Antibody mutations at an interface with ThiS

The target was the sulfur carrier protein ThiS from Actinomycetes: MTIEVNGTEREVPDGATVADVLAALALPTSGTAVALNGQVVPRNAHAATVVPAWARLEVLTAVQGG

The starting antibody Fv, with its heavy chain (HC) and light chain (LC) each numbered sequentially, was: VH: QVQLVQSGAEVKKPGSSVKVSCKASGYNFNYHSIHWVRQAPGQGLEWMGIISPGQGNTYYNQRFKGRVTITADESTSTAYMELSSLRSEDTAVYYCARAEFLGMNLSYWGQGTLVTVSS VL: DIVMTQTPLSLSVTPGQPASISCRSSQSLDDLESLHGFHWYLQKPGQSPQLLIYKVSNRASGVPDRFSGSGSGTDFTLKISRVEAEDVGVYYCMQYSEAIVTFGQGTKLEIK

All structures and binding effects described here were predicted by computation, and none was measured.

The first mutant carried HC S33I, at a CDR-H1 serine that only grazed the target's helical residues A23 and A24. It was predicted to be a weaker binder than the starting design, which remained the current lead. No reliable bound arrangement emerged, but a branched isoleucine may have been too bulky so close to the helix.

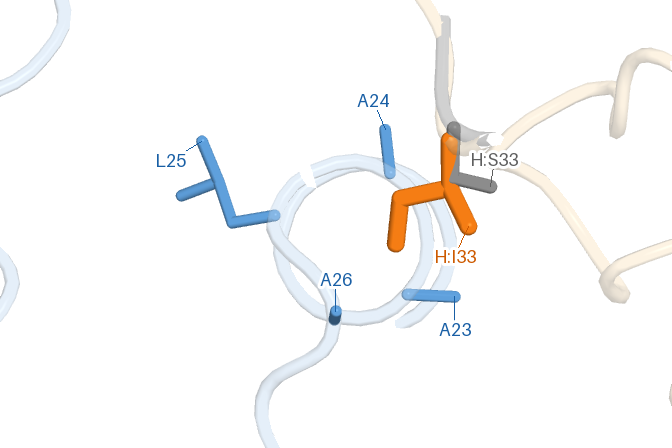
HC S33I laid onto the earlier design's pose near target A23, A24, L25 and A26, with the old side chain gray, the new one orange and target residues blue. Here and below, any dashes link polar atoms that lie close in one sampled model; the text counts only contacts that most of the models share.

HC H32Y changed the neighboring histidine, which had no consistent contact with the target. Predicted affinity was essentially unchanged, and the histidine was kept. The tyrosine found no lasting contact either, which probably explained the tolerance, although HC Y31 gained a backbone hydrogen bond to target R10.

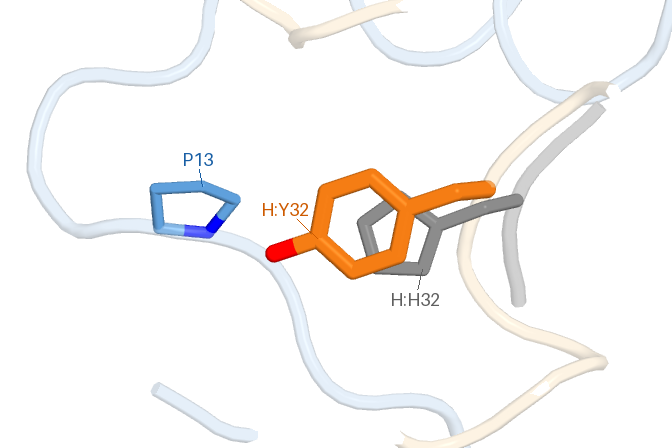
HC H32Y with target P13.

The next mutant combined HC Y31W with HC G103V. The tyrosine lay against R10 and E11 on a target strand, while the CDR-H3 glycine brushed target D20. Taken together, the mutations appeared to disfavor binding in the model, and both were dropped. The antibody could not be placed with confidence. Either larger side chain might have crowded the interface, but their effects could not be separated.

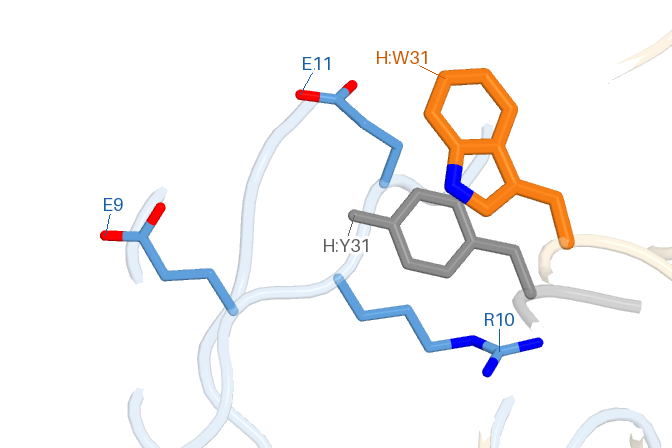
HC Y31W with target E9, R10 and E11.

LC L32E put a charge in place of a CDR-L1 leucine that rested on target A47 and A48. With it introduced, predicted affinity rose, and the mutant became the current lead. The glutamate made no steady target contact. Elsewhere, HC N57 gained packing against target L27, and LC E33 lost its hydrogen bond to target T29. The antibody may have settled differently, but these contacts did not clearly explain the gain.

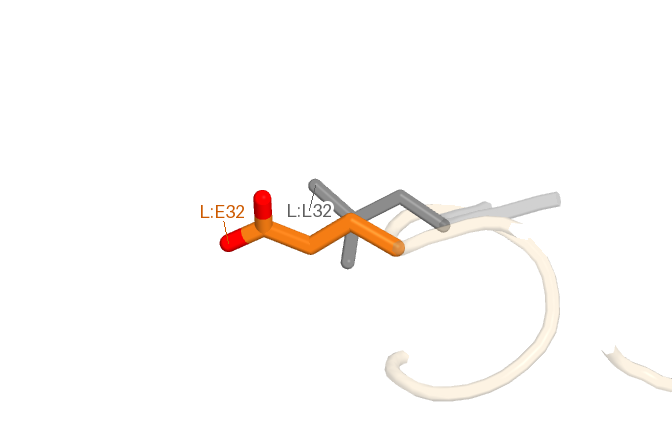
LC L32E, with the old binder laid onto the new pose and no target residue near enough to be drawn.

HC Y31Q and LC Y96V together removed two aromatic rings, the first lying against target R10 and E11 and the second, in CDR-L3, against target A23. Their computed effect on binding, judged against the current lead, was a reduction, so both tyrosines stayed. No dependable model of the complex resulted. Loss of broad packing surface was a plausible cause, though neither mutation could be blamed individually.

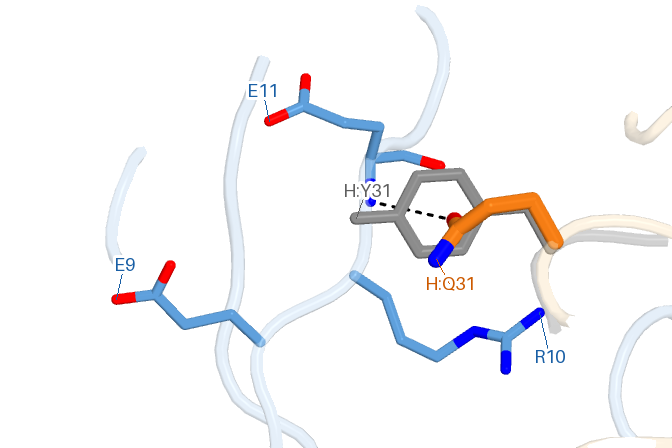
HC Y31Q with target E9, R10 and E11.

LC E98D shortened an acidic side chain in CDR-L3. The glutamate packed against P28 and T29 in a target loop and hydrogen-bonded to the backbones and side chains of target T29 and S30. What the mutation did was boost predicted binding, and it was carried forward. The aspartate kept the P28 contact, the backbone bonds and the bond to the S30 side chain, giving up its other contacts with T29. Being less flexible, it may have held its carboxylate against the loop at a smaller entropic cost.

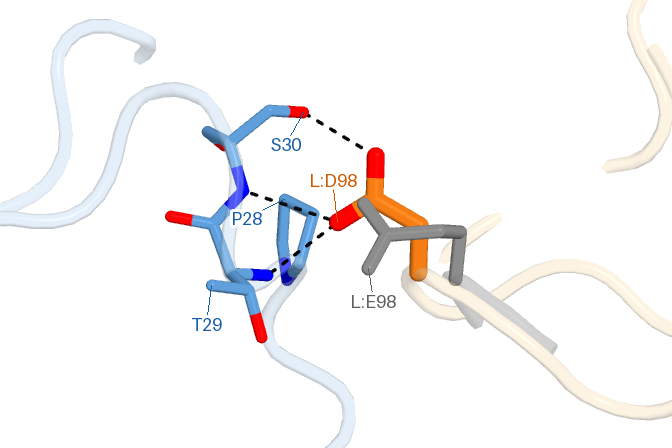
LC E98D with target P28, T29 and S30.

HC S52M replaced a CDR-H2 serine that hydrogen-bonded to the backbone of target A24 and touched target L25. This variant of the current lead was predicted to be a far weaker binder and was set aside. Its binding geometry was uncertain. Methionine lacks the hydroxyl for that bond and probably needed more room than the end of the target helix allowed.

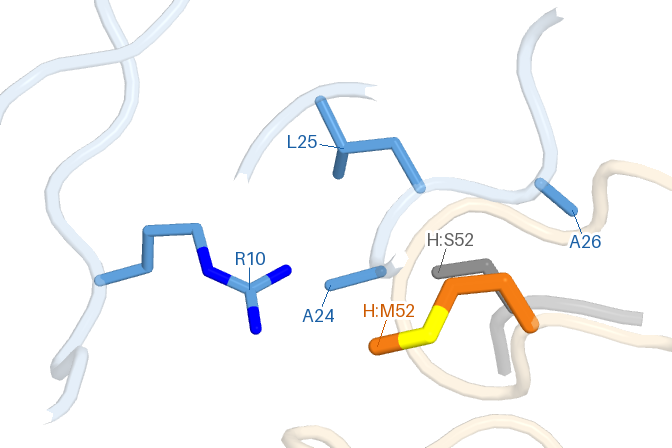
HC S52M with target R10, A24, L25 and A26.

Nearby, HC I50F put an aromatic ring where isoleucine had rested on target A26, just beyond the helix. Computed affinity was greatly reduced, and the isoleucine was retained. Without a trustworthy pose the new contacts were unknown, but the rigid ring may not have fitted a space suited to a smaller aliphatic group.

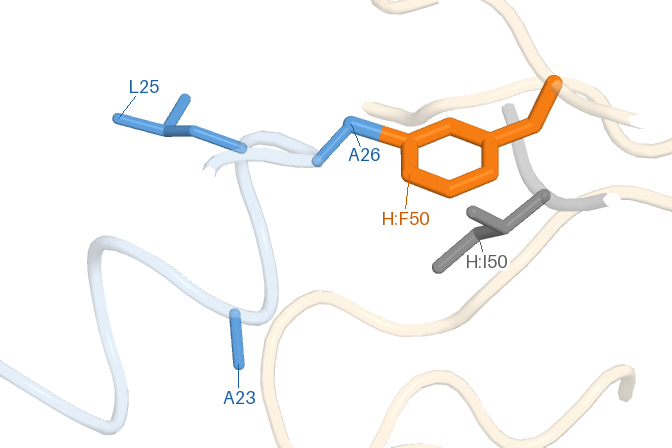
HC I50F with target A23, L25 and A26.

LC A99F enlarged a CDR-L3 alanine that sat against target P28. Taken on its own, it appeared to disfavor binding strongly in the prediction, and it was not kept. The model settled on no convincing complex. A phenyl ring here could have pushed the target loop away from the adjacent LC D98.

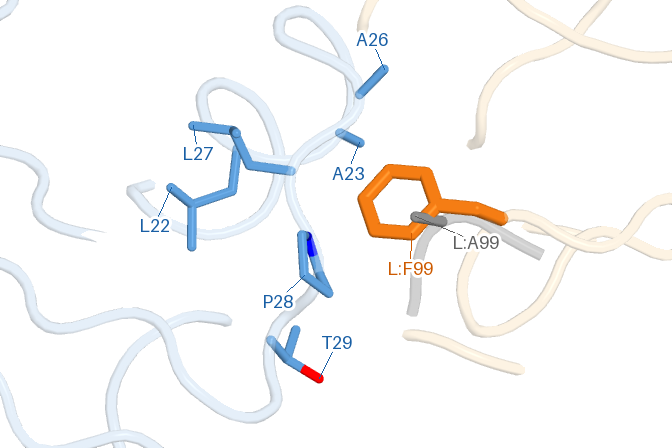
LC A99F with target L22, A23, A26, L27, P28 and T29.

LC D98T exchanged the aspartate that touched target P28 and hydrogen-bonded to target T29 and S30. With threonine introduced, predicted affinity fell sharply, so the aspartate stayed. No contacts could be assigned reliably. A short, neutral side chain probably could not replace a carboxylate, whose two oxygens can accept hydrogen bonds from successive backbone amides.

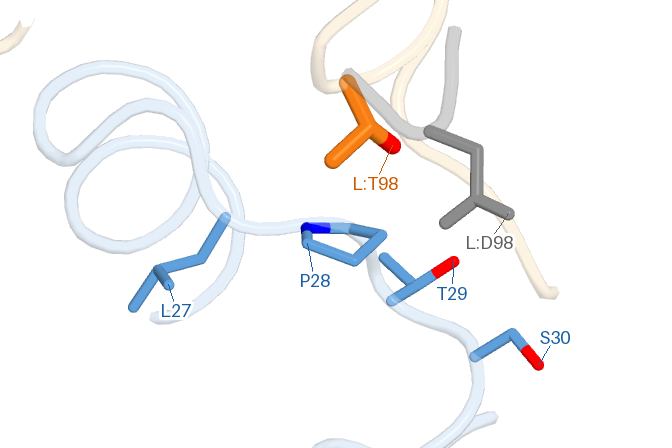
LC D98T with target L27, P28, T29 and S30.

HC S52L placed leucine at the serine that bonded to the target A24 backbone and lay against target L25. The modelled effect on binding, relative to the current lead, was a large reduction, and the serine remained. The bound arrangement was unresolved. Like methionine, leucine added bulk and removed the hydroxyl, and either change could have accounted for the loss.

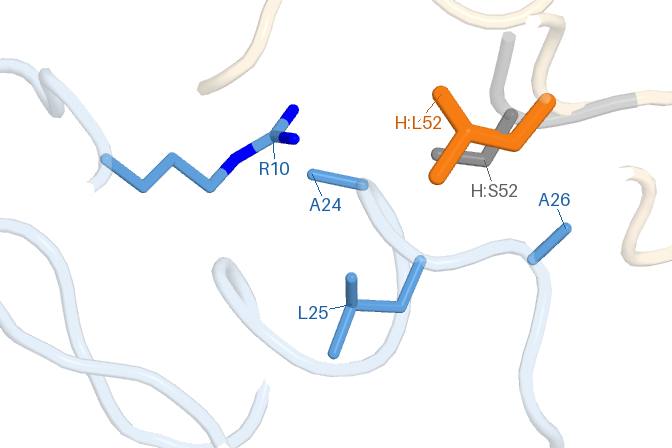
HC S52L with target R10, A24, L25 and A26.

HC M104Q substituted a polar residue of similar length for the CDR-H3 methionine that contacted target A23. What it did, in the computation, was strengthen binding, and this mutant became the current lead. Glutamine packed against the same alanine, so the contacts alone did not explain the gain. Its amide may have suited a partly solvated site while its methylene groups preserved the packing.

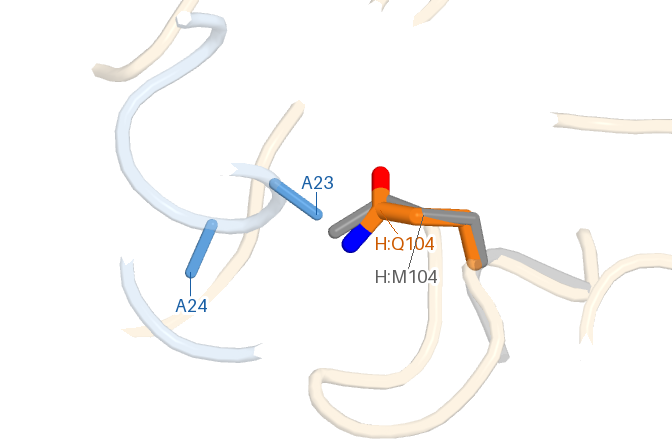
HC M104Q with target A23 and A24.

HC Y31V was then paired with HC Q104V. In the current lead, the tyrosine lay against target E11 and P13, and the glutamine against target A23. The double mutant was predicted to be a much weaker binder and was discarded. HC V31 only skimmed target R10, E11 and A24, and HC V104 scarcely reached A23. HC F101 and LC D98 gained packing against target A16 and S30, respectively, while HC N57 lost target L27. Both valines seemed too short, although their shares of the loss were unknown.

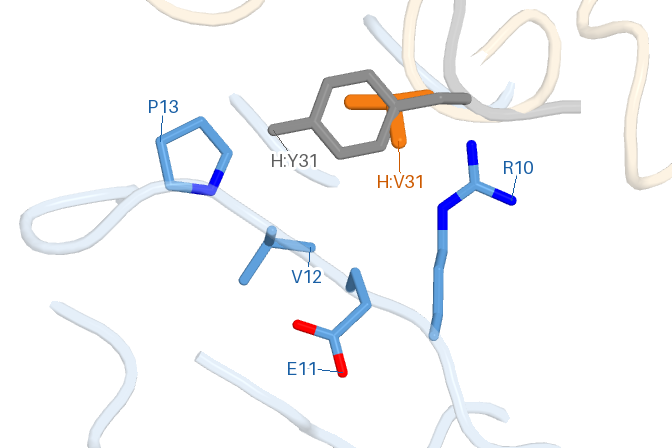
HC Y31V with target R10, E11, V12 and P13.

LC E33L removed the charge from a CDR-L1 residue that leaned on A19 in the target helix. Expected affinity was about the same, and the glutamate was kept. Leucine also contacted A19, while HC L102 lost its contact with target A16. The position appeared to provide modest packing that did not depend on charge.

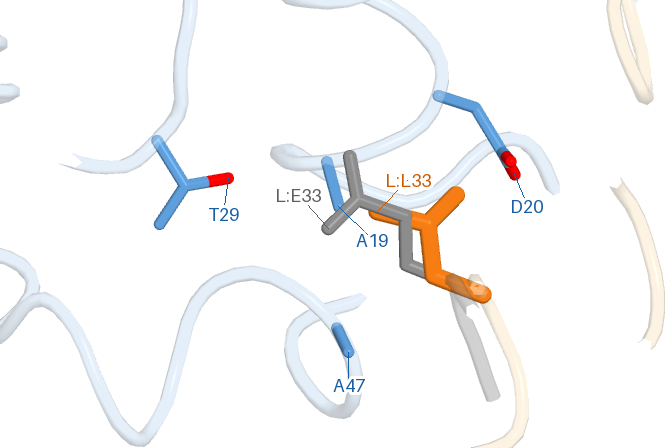
LC E33L with target A19, D20, T29 and A47.

HC Q104N took one methylene from the glutamine that rested on target A23. By itself, it appeared to disfavor binding in the model, and glutamine stayed. Asparagine still touched A23, but HC L102 lost its packing against target D20. An amide alone was apparently insufficient, and glutamine's reach may have helped to seat CDR-H3 along the helix.

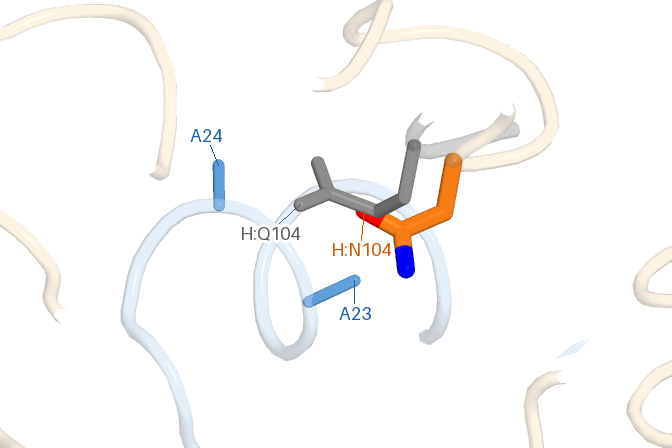
HC Q104N with target A23 and A24.

Another mutant combined HC Q55F with LC E32L, which restored the starting leucine. The CDR-H2 glutamine packed against target L25, and the glutamate made only glancing contact with target A47. With both introduced, predicted affinity rose, and the pair entered the current lead. HC F55 contacted target L25 and L27, whereas LC L32 had no persistent target partner. HC N57 gained packing against target A26 and a hydrogen bond to its backbone, LC D98 gained packing against target S30, and HC N30 lost its backbone bond to target R10. Covering two leucines with a hydrophobic ring was a plausible benefit, but no mutant tested HC Q55F alone.

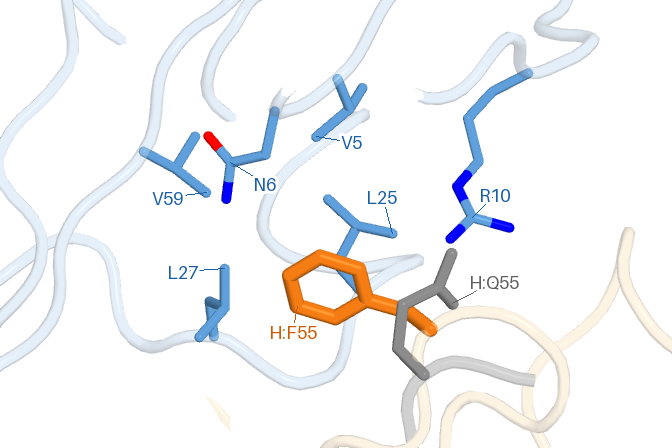
HC Q55F with target V5, N6, R10, L25, L27 and V59.

LC A99L put an aliphatic branch on the alanine that touched target P28. Its predicted effect on binding, judged against the current lead, was a steep reduction, and alanine was retained. Leucine reached target A26, L27 and P28, and LC L32 regained target A47 and A48. However, HC Y59 lost target P28, HC N57 lost its bond to the target A26 backbone, and HC Y31 traded target P13 for R10. As suspected for phenylalanine, the extra bulk probably disturbed neighboring interactions.

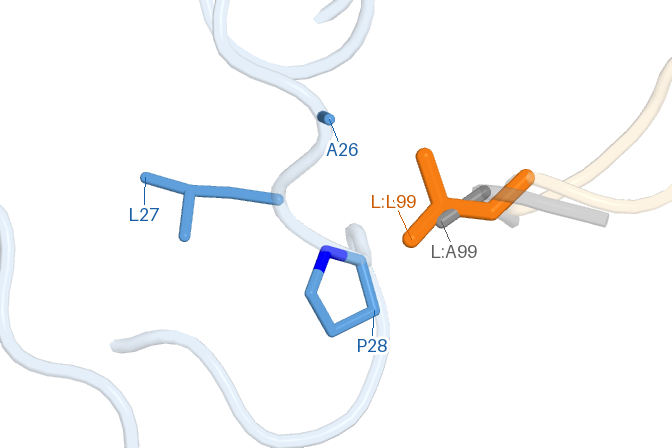
LC A99L with target A26, L27 and P28.

HC I50Y placed tyrosine at the isoleucine that packed against target A26. What this did was greatly reduce predicted binding, and the current lead stood. No credible pose was obtained. The similar result with phenylalanine suggested that the ring itself was the difficulty, with or without a hydroxyl.

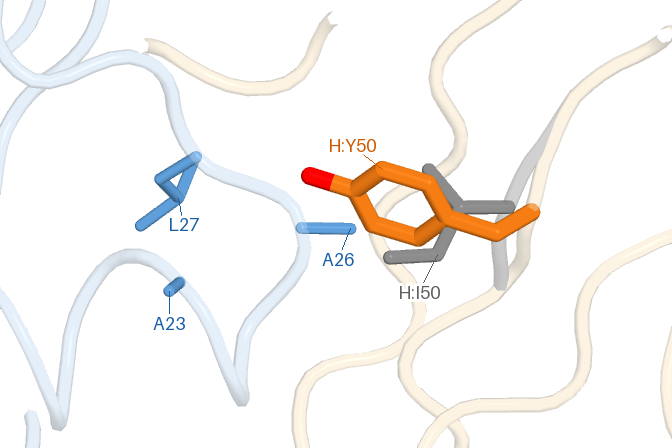
HC I50Y laid onto the earlier design's pose near target A23, A26 and L27.

The best design overall differed from the start by HC Q55F, HC M104Q and LC E98D, since LC position 32 had returned to leucine. It was predicted to bind far better than the start, through a confidently modelled interface.

Its sequence was: VH: QVQLVQSGAEVKKPGSSVKVSCKASGYNFNYHSIHWVRQAPGQGLEWMGIISPGFGNTYYNQRFKGRVTITADESTSTAYMELSSLRSEDTAVYYCARAEFLGQNLSYWGQGTLVTVSS VL: DIVMTQTPLSLSVTPGQPASISCRSSQSLDDLESLHGFHWYLQKPGQSPQLLIYKVSNRASGVPDRFSGSGSGTDFTLKISRVEAEDVGVYYCMQYSDAIVTFGQGTKLEIK

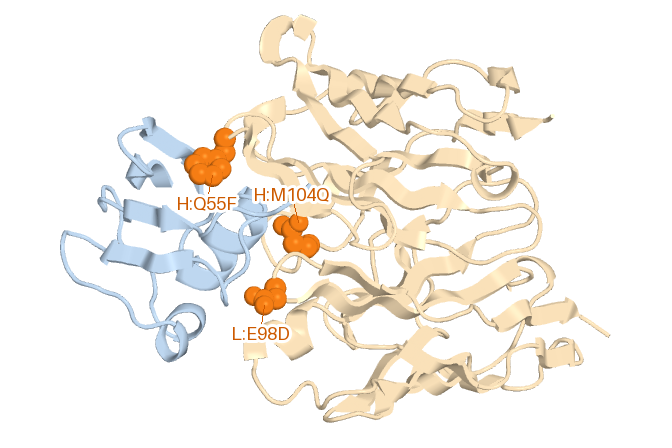
The whole final complex, with the target pale blue, the binder pale orange and the side chains that differ from the start shown as orange spheres.

Overall, the predictions favored a binder that covered the target helix around A19 to L25 and gripped the loop following it. HC Y31 lay over target E11 to P13, HC F101 and L102 bridged target P13 and the helix, and LC Y96 and HC Q104 met target A23. Glutamine was preferred to methionine or asparagine at HC 104. Keeping both tyrosines was also favored, though only on the evidence of double mutants.

Around the loop, the predictions favored a short carboxylate at LC 98 for target T29 and S30, and a small hydrogen-bonding serine at HC 52 for the target A24 backbone. HC N57 and Y59 supported these by contacting target A26 and P28, and a hydrophobic ring at HC 55 probably suited target L25 and L27. The changes to avoid were losing the acid at LC 98 and adding bulk where the fit seemed close: isoleucine at HC 33, aromatic rings at HC 50, and large hydrophobic side chains at HC 52 or LC 99.